Target: a viral large polyvalent protein-associated domain-containing protein, possibly a single domain of it.

Target sequence: MTYIQEVIATRPADHEFKYMLLSRMKSDCEFFLGYGNRSESRLWAGSVDEQIESMKALFESFETKPEWITMQMIEKYETDMKAE

Starting nanobody, numbered sequentially along the chain: EVQLVESGGGVVQPGGSLRLSCAASGFTFSNYALYWYRQAAGIERELIASIIFEVNTKYVDSVKGRFTISRDNSENTMYLQMNSLRAEDTGLYYCAAGHLANIPINSVEPDYWGQGTLVTVSS

Computed backbone of the complex, before any changes:
Amino acid sequence: MTYIQEVIATRPADHEFKYMLLSRMKSDCEFFLGYGNRSESRLWAGSVDEQIESMKALFESFETKPEWITMQMIEKYETDMKAE
Amino acid sequence: EVQLVESGGGVVQPGGSLRLSCAASGFTFSNYALYWYRQAAGIERELIASIIFEVNTKYVDSVKGRFTISRDNSENTMYLQMNSLRAEDTGLYYCAAGHLANIPINSVEPDYWGQGTLVTVSS
Repeated sequence: MTYIQEVIATRPADHEFKYMLLSRMKSDCEFFLGYGNRSESRLWAGSVDEQIESMKALFESFETKPEWITMQMIEKYETDMKAE
Repeated sequence: EVQLVESGGGVVQPGGSLRLSCAASGFTFSNYALYWYRQAAGIERELIASIIFEVNTKYVDSVKGRFTISRDNSENTMYLQMNSLRAEDTGLYYCAAGHLANIPINSVEPDYWGQGTLVTVSS
């Protein structure tokens, strides 16, 4: 079980924690692509692949999706962060 | 007010065992990673064990196989079971807590610290 799967399984009703985490993970992606100069050191999940997979899983776990993020945005982060 | 209070320290002979407890209050315990640090005289405080969720533990090589970190979220308490104690394990033992969403999951940056409990391993 991955770390994000443990978050989802152990916090079914803790929308505040899940909301904070997804927001932080979005900011991590923006930092990676901007001032972070593509360093994985700030990524919550430790690598680009794990970050993107975790963001998708966490996003899908919300019954009501946060209005400030979409699956399309996560997929664009994936494309941009995996690009050379 | 956030509090972390260690207990269970004491004097023990080499080869002995000791169980430390860390009682937490003032925050949502399950949303925090928990850590044990130790500090021997003249040395920097050293991270020795971490527990991120219920079962995701890591240890420094010098204690691996001898120490076990655990947590009971229903009691807001973390534990350190110390077996096969050695003289070099002597020191002040601190619990610490860091919010799981504020740092990378594999990094350690505690938000809160306890006052410490003294462990002395001597004959």

All structures and binding outcomes here are computed predictions, not laboratory measurements.

## Mutant 1: V55N, I105T

The starting nanobody is the first baseline. Its V55 (CDR2) grazes target E6, while its I105 (CDR3) rests against target Y3 and W44 and shares a backbone hydrogen bond with W44. What would you expect V55N with I105T to do to binding?

Result: It is predicted to weaken, so the baseline stays. N55 has no stable contact, while T105 keeps its neighbours and adds a hydrogen bond to the W44 backbone. Threonine may suit these aromatic rings less well than isoleucine, though the replacements are not separated.

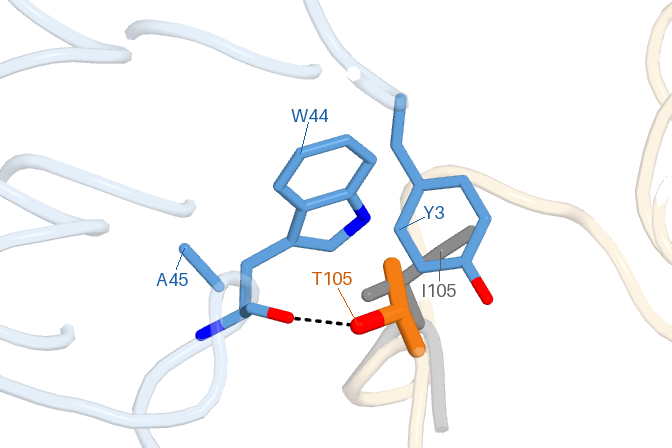
I105T beside target Y3, W44 and A45, with the old side chain gray, the new one orange and target residues blue. Each close-up shows one of several predicted models, with close polar atoms joined by dashes; the text goes by what most predictions agree on, which may be fewer bonds.

## Mutant 2: E54D, N56S

In CDR2, E54 lies near the similarly charged target E6, and N56 touches target Y3. Can E54D and N56S be made without losing binding?

Result: Yes, predicted binding holds about steady, and the baseline is unchanged. D54 gains a salt bridge to target R11 and a hydrogen bond to T10, and both new residues hydrogen-bond to E6. Binder N31 loses its bonds to target R11 and D14, which may offset these gains.

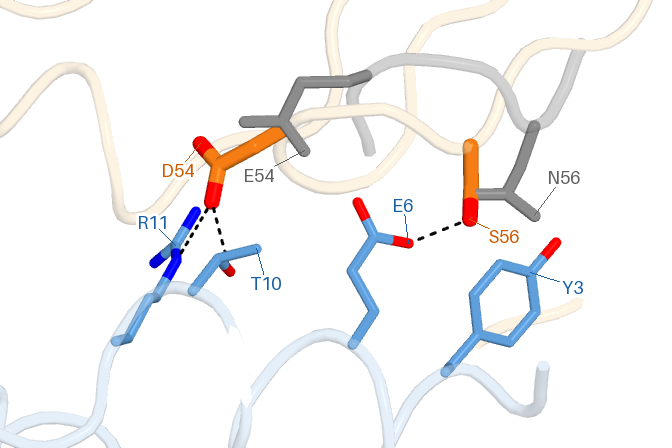
E54D and N56S with target Y3, E6, T10 and R11.

## Mutant 3: S30K, I103M

The backbone of S30 (CDR1) hydrogen-bonds to target R11, and I103 (CDR3) only brushes target R24 and W44. What is the verdict on S30K with I103M?

Result: Beneficial in the prediction, and both enter the baseline. K30 adds a salt bridge to target D14, while M103 remains peripheral. Binder F53 also reaches target F17 and W44. The charge pair or the shifted packing could contribute, but neither replacement can be credited alone.

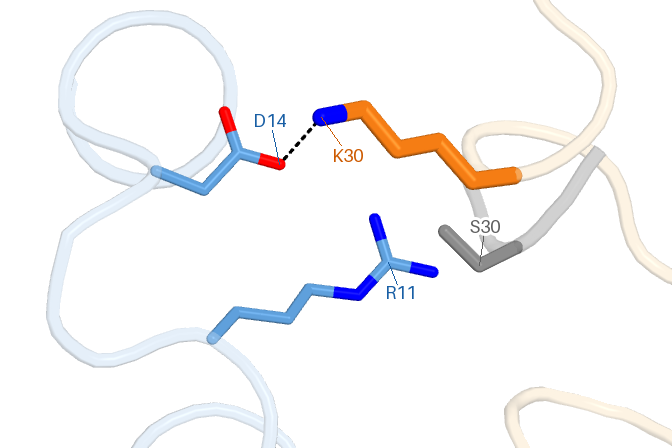
S30K with target R11 and D14.

## Mutant 4: L100E, P104A

In CDR3, L100 lies against target F17 and hydrogen-bonds through its backbone to W44, while P104 contacts target R42. Where does the mutant with L100E and P104A stand relative to the baseline?

Result: Far behind in predicted binding, so it is dropped. E100 keeps leucine's contacts and forms a salt bridge with target R11, and A104 meets W44 instead of R42. A charge beside an aromatic ring, or a loop loosened by losing proline, may cost more than the bridge returns.

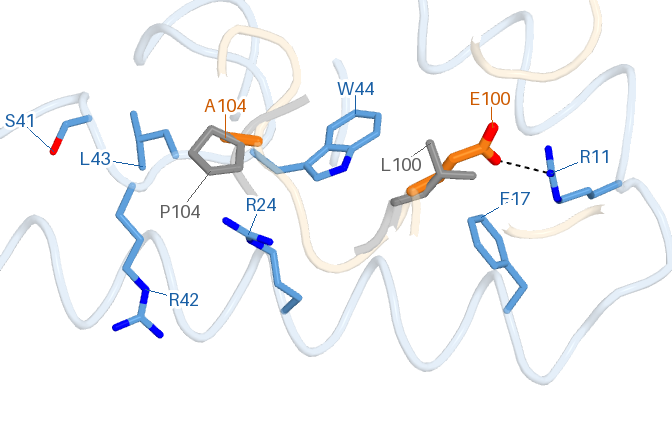
L100E and P104A with target R11, F17, R42 and W44.

## Mutant 5: F53L, I105N

F53 (CDR2) nestles among target Y3, E6, V7, F17 and W44, and binder I105 also touches Y3 and W44. Will the target be bound less tightly after F53L and I105N?

Result: Yes, far less tightly by prediction, and the baseline stands. The mutant cannot be placed reliably on the target, so there are no contacts to interpret. Polar asparagine may be a poor partner for the aromatic pair, but this mutant alone cannot assign the loss.

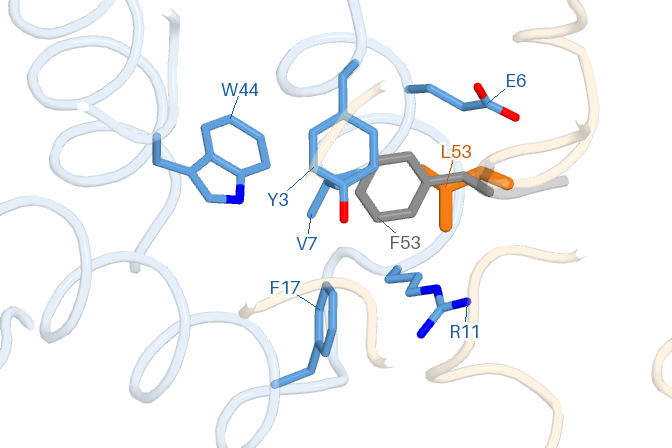
F53L with target Y3, E6, V7, F17 and W44.

## Mutant 6: F53L, N56T

Binder F53 spans target Y3, E6, V7, F17 and W44, and its CDR2 neighbour N56 leans on Y3. What effect, if any, would you expect from F53L with N56T?

Result: Predicted binding strengthens, and both are carried forward. L53 keeps all those contacts except W44. T56 still touches Y3 and hydrogen-bonds to E6 through both backbone and side chain, which may secure CDR2 against this target helix. Since leucine is acceptable here, I105N becomes the likelier cause of the previous loss.

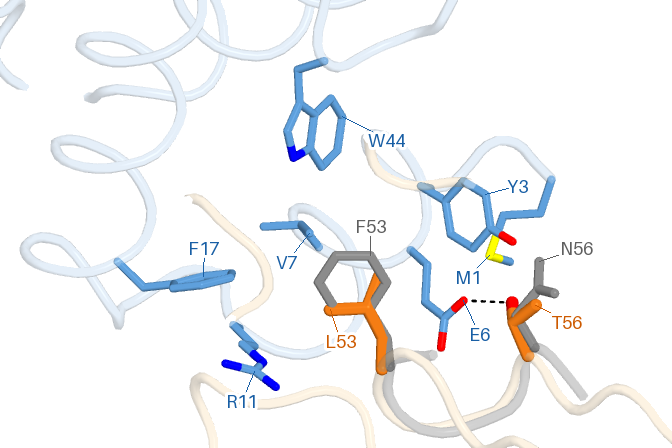
F53L and N56T with target Y3, E6, V7, F17 and W44.

## Mutant 7: A101V

A101 (CDR3) touches target M20, and its backbone hydrogen-bonds to target R24. Can A101V be made without sacrificing binding?

Result: Yes, binding is predicted to improve, and V101 joins the baseline. It keeps the backbone bond and contacts target F17, M20, L21 and R24, although binder L53 loses F17. The gain belongs to this single replacement, probably because valine's two extra methyl groups fill a largely hydrophobic space along the helix.

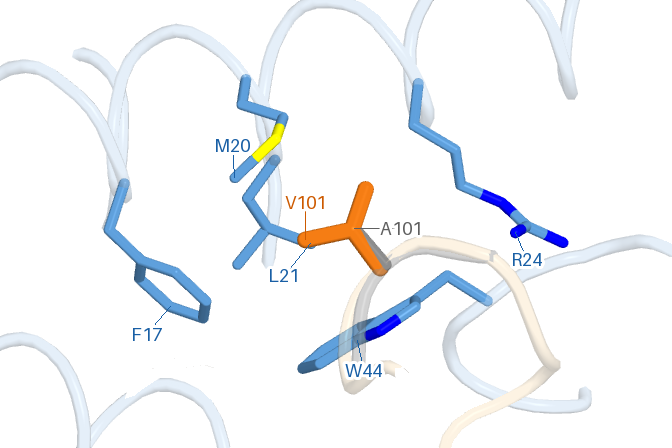
A101V with target F17, M20, L21 and R24.

## Mutant 8: K30S, L100I

Binder K30 pairs with target D14 but also sits near the positive R11, and binder L100 contacts target F17 and W44. What is the verdict on K30S with L100I?

Result: Neutral in the prediction, so the baseline is retained. I100 reproduces leucine's contacts. S30 keeps the backbone bond to R11 and sheds both the salt bridge and the nearby like charge, changes that may roughly cancel.

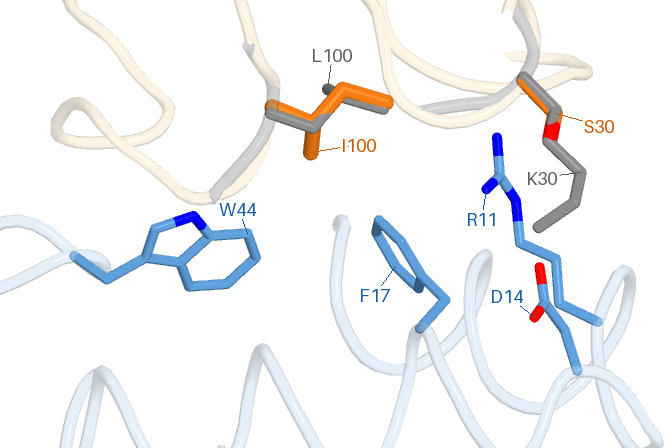
L100I and K30S with target R11, D14, F17 and W44.

## Mutant 9: V101L, I105L

In CDR3, V101 fits against target F17, M20, L21 and R24, and I105 against target Y3 and W44. Where do V101L and I105L leave the mutant relative to the baseline?

Result: Far behind in computed binding, and neither is kept. L101 no longer packs against R24, while L105 retains isoleucine's contacts. Binder K58 loses its hydrogen bond to Y3, and binder H99 its contact with M20. Both replacements remain hydrophobic, so side-chain shape is the likely issue.

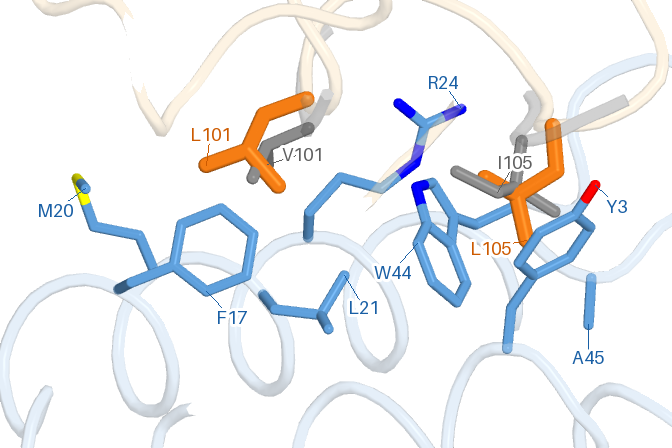
V101L and I105L with target Y3, F17, M20, L21, R24 and W44.

## Mutant 10: V101L, P104N

Binder V101 sits on the target helix between F17 and R24, while binder P104 skims target R24 and the loop from S41 to W44. Will the target be held less tightly after V101L and P104N?

Result: Yes, less tightly by prediction, so the baseline stays. N104 hydrogen-bonds to the S41 backbone and touches W44. L101 again loses packing with R24, and binder H99 again leaves target M20, suggesting that leucine is too long. The milder drop hints that I105L added to the previous loss.

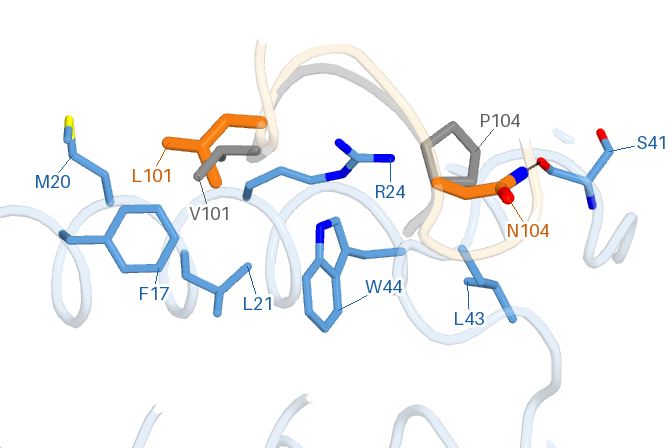
V101L and P104N with target F17, M20, L21, R24, S41 and W44.

## Mutant 11: K30R, V101Q

Binder K30 engages target R11 and D14, and binder V101 contacts target F17, M20, L21 and R24. What would you expect K30R with V101Q to do to binding?

Result: It is predicted to weaken, and the mutant is set aside. R30 preserves lysine's interactions. Q101 gains a hydrogen bond to the F17 backbone but stops packing against R24. A longer, polar side chain on this hydrophobic patch seems the likelier cause.

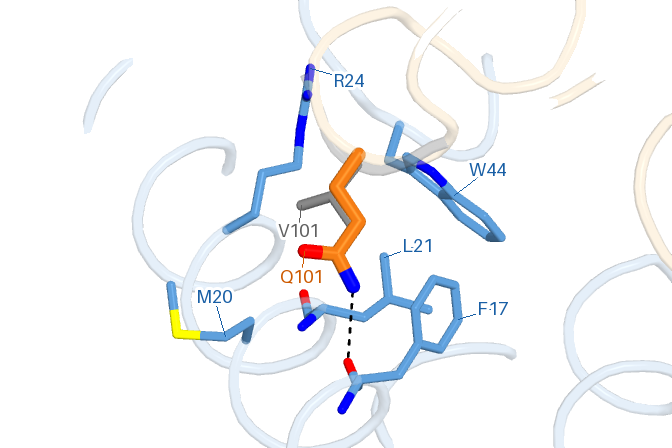
V101Q with target F17, M20, L21 and R24.

## Mutant 12: K30H, V101F

Binder K30 forms a salt bridge with target D14, and binder V101 occupies the patch around target M20 and L21. Can K30H and V101F be made without losing binding?

Result: No, predicted binding drops sharply, and the baseline stands. H30 lies against target R11 and hydrogen-bonds to D14. F101 loses packing with target R24, while binder N31 and H99 lose target F17 and M20, respectively. The ring may be too bulky to let its neighbours settle.

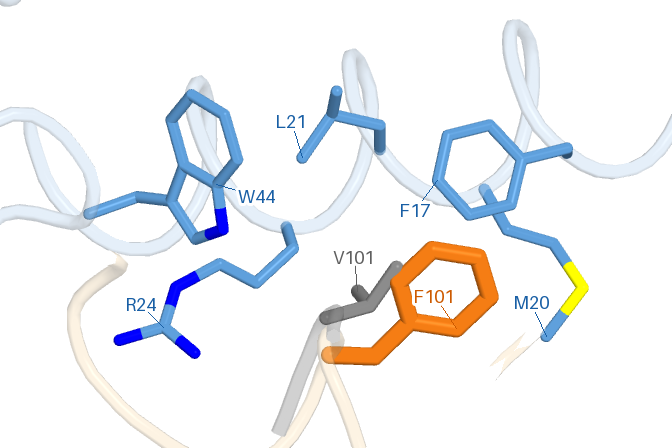
V101F with target F17, M20, L21 and R24.

## Mutant 13: K30S, V101P

Binder K30 contacts target R11 and D14, and binder V101 reaches target F17, M20, L21 and R24. What is the verdict on K30S with V101P?

Result: Detrimental to modelled binding, so neither is adopted. S30 gives up D14 and adds a hydrogen bond to R11. P101 keeps the backbone bond to R24 but packs against only F17 and M20. K30S is tolerated in mutant 8, which points to proline's poorer coverage of the patch.

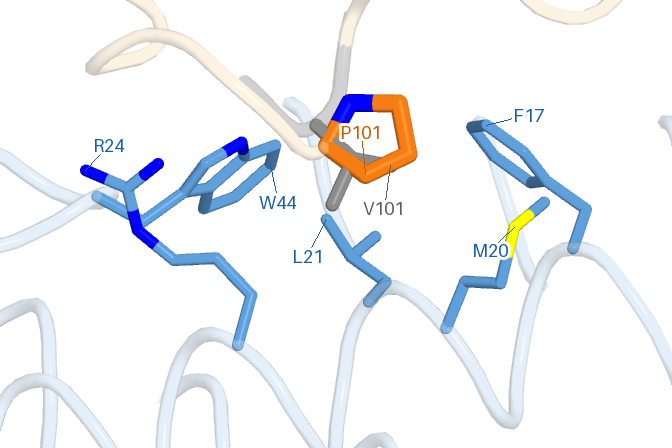
V101P with target F17, M20, L21 and R24.

## Mutant 14: L53F, I105L

Binder L53 touches target Y3, E6 and V7, and binder I105 touches target Y3 and W44. Where does the mutant with L53F and I105L stand against the baseline?

Result: Far behind in predicted binding, and it is discarded. F53 adds target F17 and W44, and L105 keeps isoleucine's contacts, so the contacts explain little of the drop. Both mutants carrying I105L fall steeply and lose the bond from binder K58 to Y3, suggesting that isoleucine's branching matters.

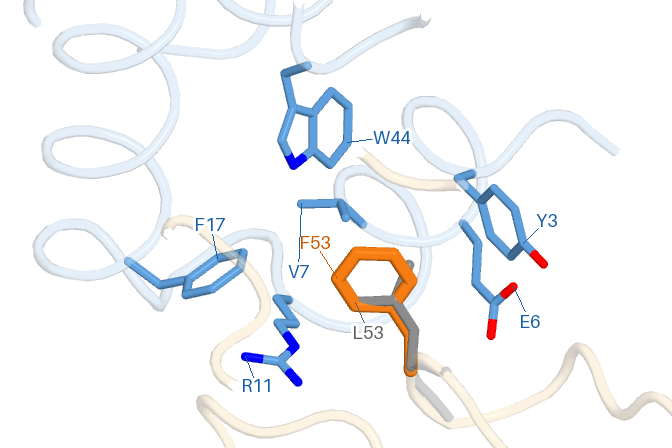
L53F with target Y3, E6, V7, F17 and W44.

## Mutant 15: V55N, N106W

V55 (CDR2) rests on target E6 and hydrogen-bonds to it through the backbone, while N106 (CDR3) scarcely reaches target Y3 and A45. Will the target be bound less tightly after V55N and N106W?

Result: No, about equally tightly by prediction, and the baseline remains. N55 keeps only the backbone bond. W106 touches target G46 and hydrogen-bonds to the backbone of target L43. Both positions may be tolerant, or a gain at one may mask a loss at the other.

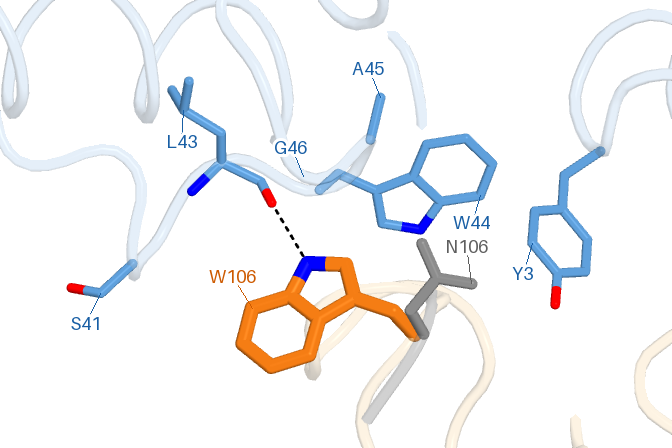
N106W with target Y3, L43, A45 and G46.

## Mutant 16: K30G, V101N

Binder K30 interacts with target R11 and D14, and binder V101 with target F17, M20, L21 and R24. What would you expect from K30G with V101N?

Result: Predicted binding weakens greatly, and neither is kept. G30 retains only the backbone bond to R11, and N101 loses F17 and L21. A polar amide probably covers these hydrophobic residues poorly, and glycine may also loosen CDR1.

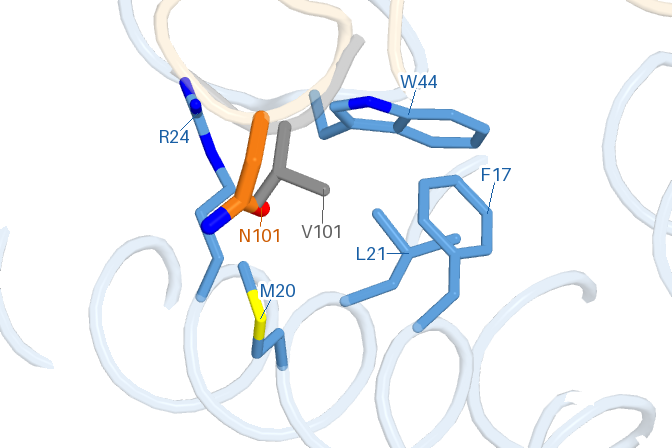
V101N with target F17, M20, L21 and R24.

## The best design and what the target favors

The best design is mutant 7, which carries S30K, F53L, N56T, A101V and I103M. It is predicted to bind far better than the starting nanobody, with a confidently modelled interface.

Final sequence: EVQLVESGGGVVQPGGSLRLSCAASGFTFKNYALYWYRQAAGIERELIASIILEVTTKYVDSVKGRFTISRDNSENTMYLQMNSLRAEDTGLYYCAAGHLVNMPINSVEPDYWGQGTLVTVSS

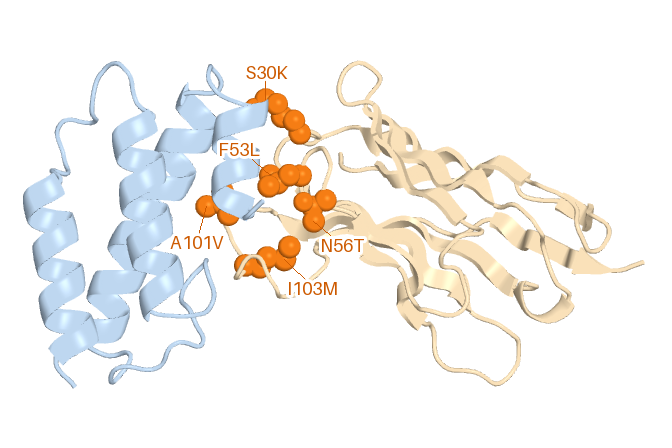
The final complex, with the target pale blue, the binder pale orange and side chains that differ from the start as orange spheres.

The predictions favor two hydrophobic CDR3 anchors that branch close to the backbone. V101 fits target F17, M20, L21 and R24, and is the only replacement tested alone. I105 lies against target Y3 and W44, and every mutant that changes it does worse, though always alongside another replacement. Backbone hydrogen bonds from binder positions 100, 101 and 105 hold the loop to target W44 and R24, and leucine or isoleucine at 100 suits target F17.

In CDR2, the favored combination is leucine at 53, against target Y3, E6 and V7, with threonine at 56 hydrogen-bonding to E6. Binder E54 pairs with target R11, and binder K58 bonds to target Y3. In CDR1, position 30 keeps its backbone bond to R11 with every side chain tried, and its salt bridge to target D14 appears dispensable.

The predictions argue against longer, aromatic or polar side chains or proline at binder position 101, against threonine, asparagine or even leucine at 105, and against combining L100E with P104A. They favor a close fit at the two anchors over extra hydrogen bonds or salt bridges.